Q: The target is a gp53-like domain-containing protein from Enterobacteriaceae.

Target sequence: MLIMQWGKVSVSAPLNSGSAVKGYDGVTSFSYPIAFPNAALVINATPMDSGETLVETATANINGKATATVRVGGVAIKADPSVTADLQATVFILGY

Starting binder: QFLLDDGIVINEPDPFKSKKMKKKFNKYMKKMQKEIEGKSELEIMKIFLPGFQEELAEAIEDGEENDPFVQQLRKMIAKLEEKIAAMQ

Predicted starting complex, target first:
């Protein structure tokens, strides 16, 4: 039985500052709305507008039938970025 | 479980903006249900890849390439290609 599921994740990340580049990096678990009976096959994460001025990224890796790990981040392109940001992504997953 | 016949599990908020594209994809998923019976993971992914590529090509011909769902379809195609290559 083919299943395509989707959801949204949010992760709060502190500002990581280097000498020249500031950004955020957060990791969270995405629990699928329904656990796949047999297997999760392929996943995609797309960053959503966080409300910060960022160059945003999102990646995801399947853990198993019920969850995946989602990493959301971005490079801050603002002179005085917030000390934390709520990073968001949409996640799409295909399985059976 | 009934949402599996449409090929998509829907939760709020729905990130898709085009109901037309979502309906087209759901019809494709329903057609593919018979094709995957008894297949391995690799075989299923090999069946999906050309189907997704065809759906993408049709959407581009229709001028829909900037639809949020079509952009997700591009990414899913790339992930399918990557996984198939890793499993062979």
């Amino acid at each position: 039985m083919l299943i395509m599921q989707w959801g949204k994740v949010s992760v709060s990340a502190p500002l990581n500052s280097g000498s020249a580049v500031k950004g955020y990096d957060g990791v969270t678990s995405f629990s699928y709305p329904i656990a796949f009976p047999n297997a999760a096959l392929v996943i995609n994460a797309t960053p959503m507008d966080s409300g910060e001025t960022l160059v945003e990224t999102a990646t995801a890796n399947i853990n198993g039938k019920a969850t995946a790990t989602v990493r959301v981040g971005g490079v801050a392109i603002k002179a005085d970025p917030s000390v934390t940001a709520d990073l968001q992504a949409t996640v799409f997953i295909l399985g059976y | 479980q009934f949402l599996l016949d449409d090929g998509i599990v829907i939760n709020e908020p729905d990130p898709f903006k085009s109901k037309k594209m979502k309906k087209k994809f759901n019809k494709y998923m329903k057609k593919m249900q018979k094709e995957i019976e008894g297949k391995s993971e690799l075989e299923i992914m090999k069946i999906f890849l050309p189907g997704f590529q065809e759906e993408l090509a049709e959407a581009i011909e229709d001028g829909e390439e900037n639809d949020p769902f079509v952009q997700q379809l591009r990414k899913m195609i790339a992930k399918l290609e990557e996984k198939i290559a890793a499993m062979q």

A: Every structure and binding outcome discussed here is computed, not measured.

Q: What does L4A/P13Q/Q72F do?

A: The starting binder has no reliable placement, so its contacts are unknown. These loop and helix 3 mutations are expected to hurt. Placement stays uncertain, leaving no structural explanation.

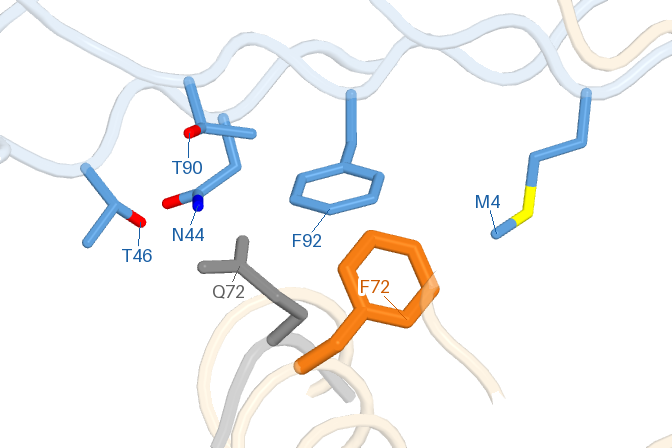
Q72F near target N44, T46 and F92, with the old side chain gray, the new orange and target residues blue. These views use one predicted model apiece and draw its polar contacts as dashes; the description keeps to bonds found in a majority of the models.

Q: And E41Y/F69M/K83R, also from the start?

A: These positions in helices 2 and 3 have no known partners either. The variant is expected to be a weaker binder, again without a trustworthy pose.

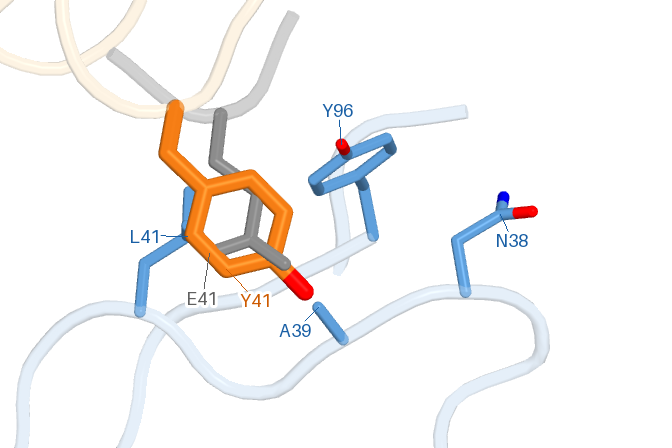
E41Y near target L41 and Y96.

Q: What about Q1N/N11G/F48W/E55H?

A: From the same unplaced start, this is expected to enhance affinity greatly and becomes the baseline. A pose emerges, with W48 in helix 2 against target L2, L41, L94, G95 and Y96. Binder G11 grazes target W6 and P33, while N1 and H55 make no lasting contact. Covering that hydrophobic patch may help, but no mutation is isolated.

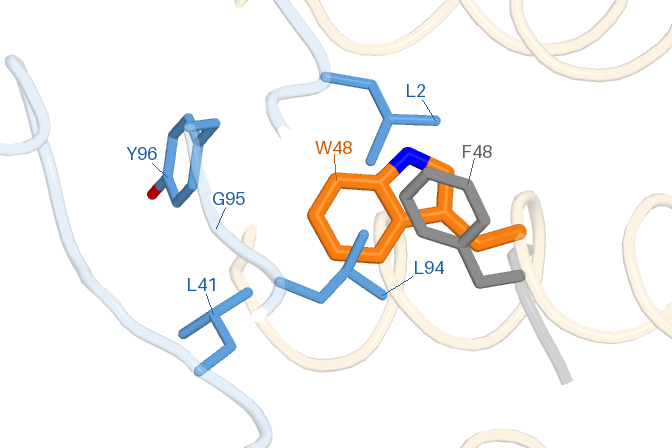
F48W with target L2, L41, L94 and Y96.

Q: How does P15A/F52W/L80F compare?

A: Loop residue P15 rests on target W6 and F92, F52 on target M4 and L94, and L80 on target V42 and L94. The round is expected to reduce affinity. A15 loses its partners, and both enlarged residues reach target L2, suggesting that extra bulk rearranges the fit.

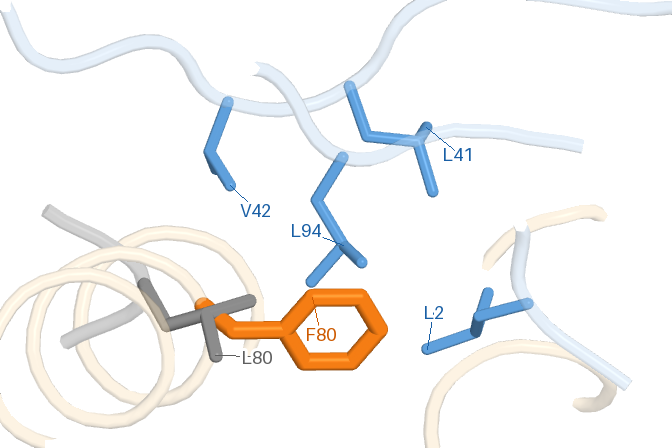
L80F with target L2, L41, V42 and L94.

Q: And Q33R/E41L/K75R/K79E?

A: Q33 hydrogen-bonds to the target's L2 backbone, and E41 touches target L41 and Y96. In helix 3, K75 and K79 together cover target V42, N44 and T46. This is expected to hurt badly. The pose becomes unreliable, obscuring the cause.

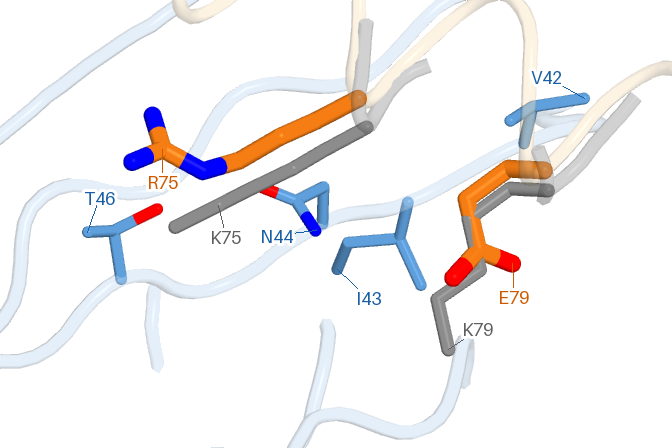
K75R/K79E near target V42, N44 and T46.

Q: What happens with V9M/W48F/K79R?

A: V9, in the binder's strand, touches target W6, W48 covers the hydrophobic patch, and K79 meets target V42 and N44. The result is expected to be a stronger binder and becomes the baseline. M9 adds target M4, F48 keeps target L2 and L94, and R79 retains its partners. Methionine's reach may contribute, and tryptophan appears dispensable at 48.

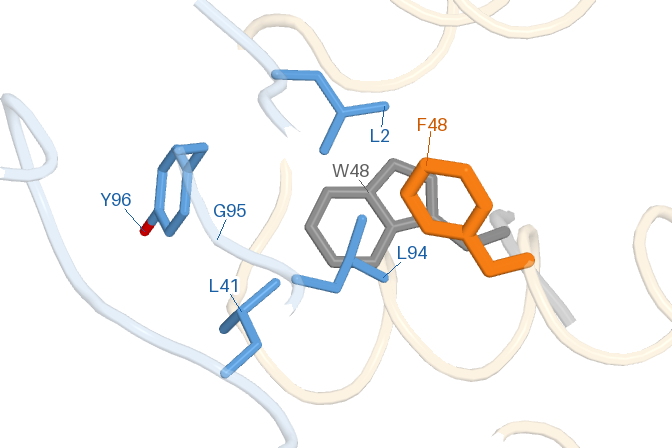
W48F with target L2, L41, L94 and Y96.

Q: And P15A/M29L/Q72K/K75R?

A: P15 sits on target W6 and F92, and M29 in helix 1 on target L2, I3 and M4. Q72 and K75 together span target N44, T46 and F92. This is expected to reduce affinity sharply. The pose shifts: A15 disengages, L29 moves to target P37 and R75 loosens, although K72 keeps its contacts. Lost nonpolar packing is a plausible cause.

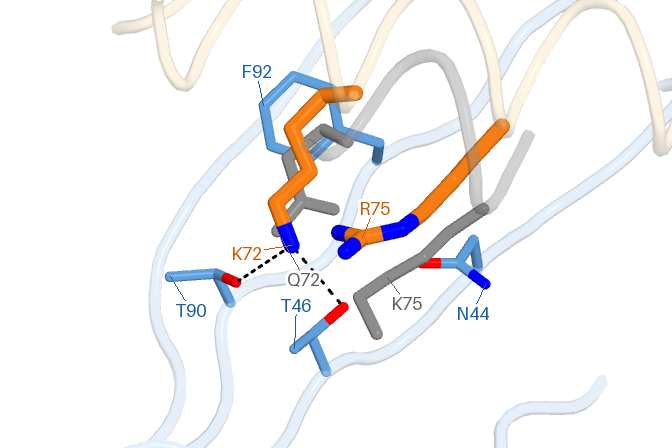
Q72K/K75R with target N44, T46 and F92.

Q: What about M9V/N66D/R79K?

A: M9 touches target M4 and W6, R79 touches target V42 and N44, and loop residue N66 has no steady partner. A much weaker binder is expected. V9 loses target M4, K79 loses target N44, and D66 stays unengaged. Shorter side chains may cost packing, though the blame cannot be divided.

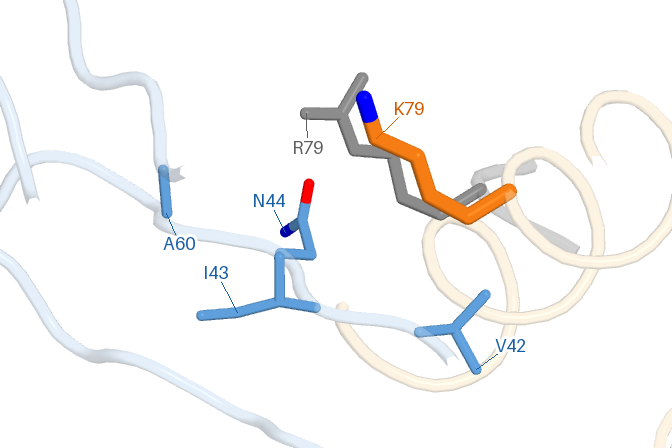
R79K with target V42 and N44.

Q: And R79K within G7V/Y28H/R79K?

A: R79 starts as before, binder G7 grazes target M1, and Y28 has no regular contact. Predicted affinity is about unchanged, so the baseline stays. V7 meets target L2, binder I8 gains a backbone hydrogen bond there, and K79 keeps only target N44. Binder M9, I10 and M29 lose some packing, so gains and losses may cancel.

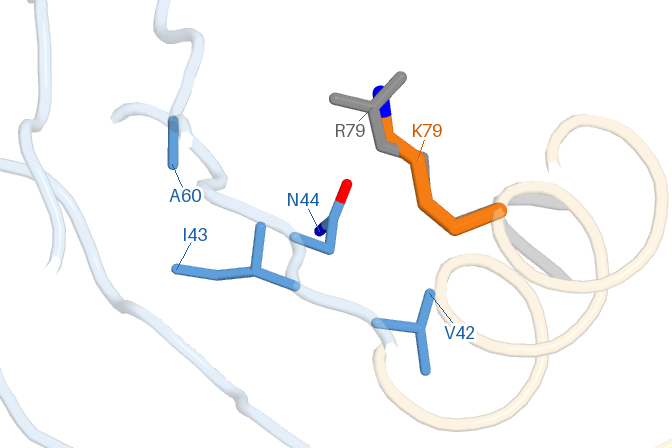
R79K beside target V42, I43 and N44.

Q: How about G7V/N26H/P50K?

A: Of these, only binder G7 reaches the target, brushing its M1. The round is expected to help and gives the new baseline. V7 skims target M1 and L2, while H26 and K50 stay unengaged. Binder I8 gains packing on target M1 and I3 and the backbone bond to target L2. The previous round gained these too, so contacts alone don't explain the improvement.

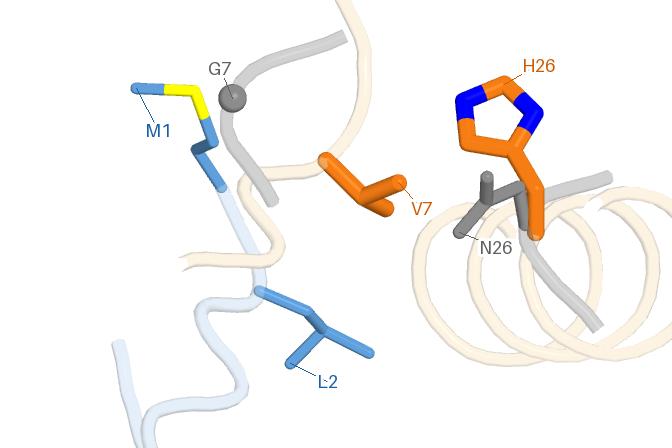
G7V/N26H with target M1 and L2, the old binder overlaid on the new pose.

Q: What does I8L/E12G/Q33Y do?

A: I8 lies against target M1, I3 and I34, E12 brushes target W6 through K8, and Q33 contacts target M1 and L2. Expected affinity is similar, and the baseline stands. L8 loses target I34 but preserves the strand's backbone bonds there, G12 remains peripheral, and Y33 bonds to the backbone of target M1 instead of L2. Another aliphatic residue seems tolerable at 8.

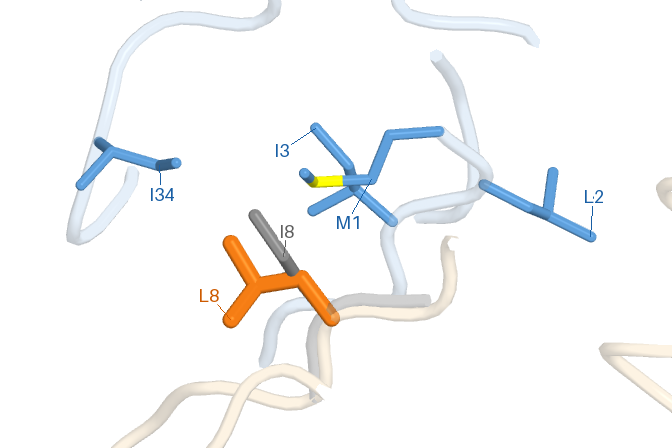
I8L with target M1, I3 and I34.

Q: And G11W/F16W/R79M/K83I?

A: G11's backbone bonds to target W6, which F16 grazes. R79 hydrogen-bonds to target N44, and K83 to the target's L41 backbone. This is expected to hurt greatly, and no dependable pose remains. Crowding the strand or removing those side-chain hydrogen-bond donors could be responsible.

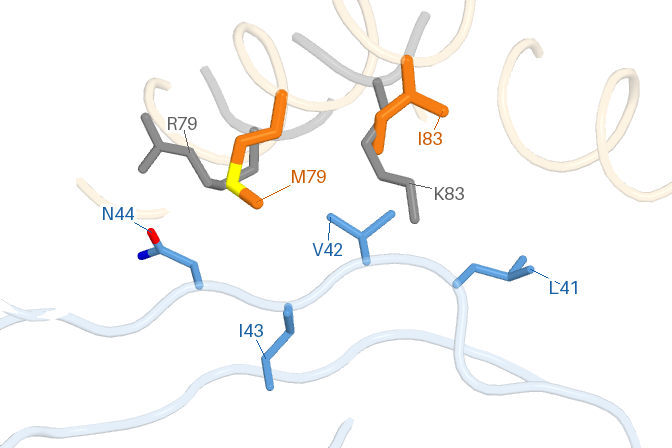
R79M/K83I near target L41, V42 and N44.

Q: What about I10H/M29W/F69Y/K83E?

A: I10 pairs with the backbone of target M4 and W6 and touches target Q5, P33 and I34. M29 covers target L2 through M4 and L94, F69 meets target F92, and K83 holds target L41 and V42. A weaker binder is expected. H10 keeps only target W6 and P33, and Y69 loosens, though W29 retains its partners. E83 loses the hydrogen bond, plausibly because glutamate cannot donate one.

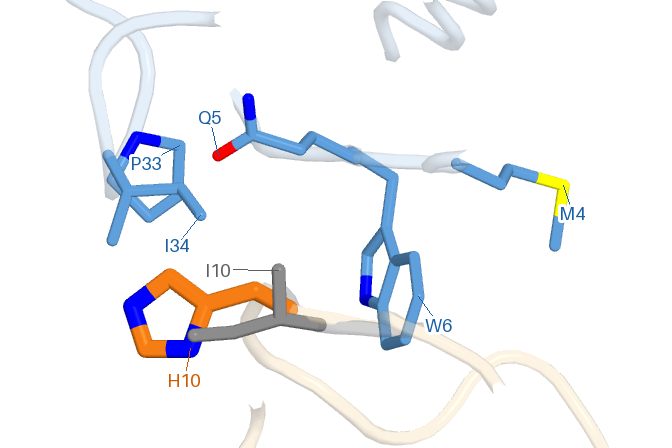
I10H with target M4, W6, P33 and I34.

Q: And I8D/E12D/F16H/F52Y?

A: Besides its packing, I8 bonds to the backbone of target L2 and M4. E12 and F16 skim target W6, and F52 covers target M4 and L94. These mutations are expected to reduce affinity substantially. D8 keeps only the bond to target M4, Y52 loses target M4, D12 stays marginal and H16 disengages. A charge probably suits the greasy site at 8 poorly.

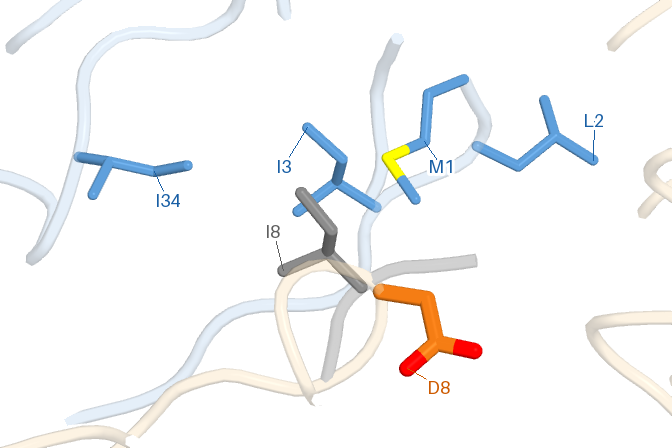
I8D with target M1, I3 and I34.

Q: How does I8G/M29V/M76Q/E81A fare?

A: I8 and M29 grip the target's N-terminal stretch, M76 lies on target V42, N44 and F92, and E81 has no steady partner. This is expected to be a far weaker binder. G8 retains just the backbone bond to target M4, V29 and Q76 make glancing contacts, and A81 stays unengaged. Reduced hydrophobic burial is the likely reason.

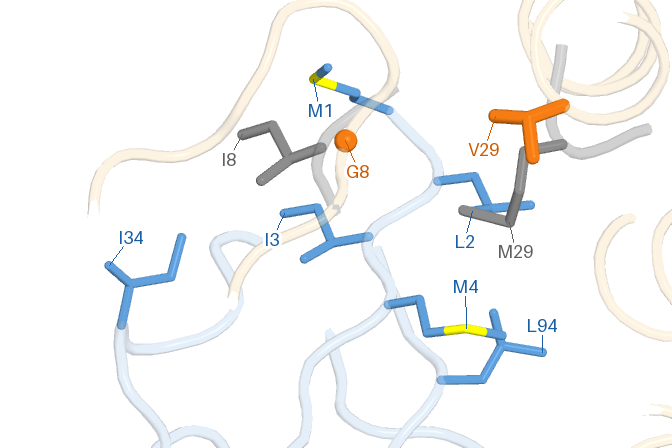
I8G/M29V with target L2, I3, M4 and I34.

Q: And I8G/M9V/Q33F/M76Q?

A: I8 and M76 start as before, with M9 on target W6 and Q33 bonded to target L2. This is expected to hurt severely. The binder cannot be placed reliably, so lost packing and hydrogen bonding are only suspected causes.

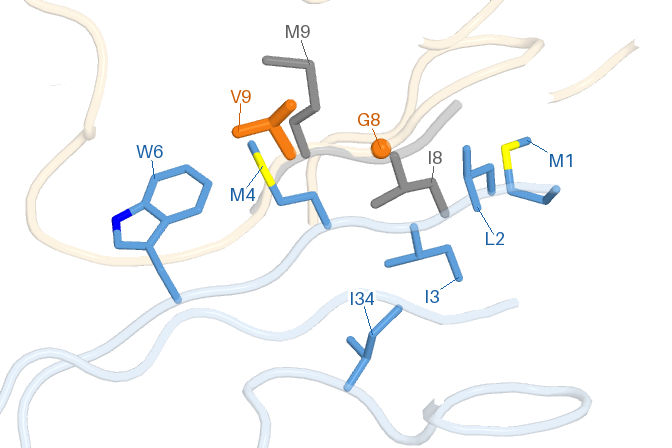
I8G/M9V near target I3, M4, W6 and I34.

Q: Which design comes out best?

A: The one accumulating Q1N/N11G/F48W/E55H, V9M/W48F/K79R and G7V/N26H/P50K, with position 48 back at phenylalanine. It has a confidently modelled interface and is expected to bind far more strongly than the start.

Final binder: NFLLDDVIMIGEPDPFKSKKMKKKFHKYMKKMQKEIEGKSELEIMKIFLKGFQEHLAEAIEDGEENDPFVQQLRKMIARLEEKIAAMQ

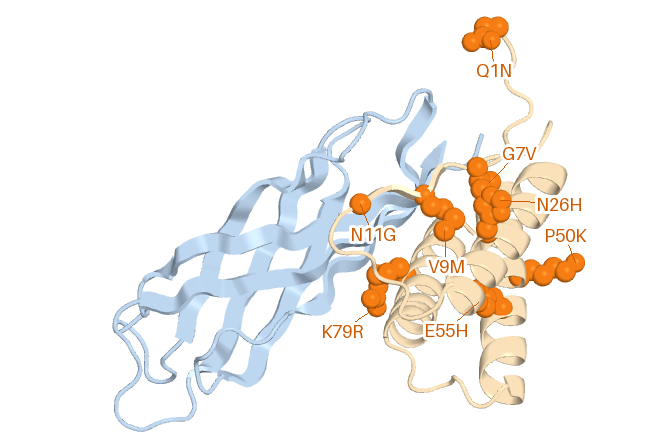
The final complex, with the target pale blue, the binder pale orange and side chains differing from the start as orange spheres.

Q: What does this target want from a binder?

A: The predictions favor a strand paired with the backbone of target L2, M4 and W6, carrying isoleucine or leucine at 8, nonpolar M9 and I10, and small G11, followed by P15 against target W6 and F92. They favor hydrophobic binder M29, F48 and F52 over target L2, M4, L41 and L94, and binder F69 and M76 on target F92. Hydrogen-bonding side chains at 72, 79 and 83 suit target T46, N44 and the L41 backbone, respectively.

They argue against glycine or aspartate at 8, shortening 15 or 29, glutamine at 76 and acidic residues at 79 or 83. These mutations all come in groups, so each single-position preference remains an inference.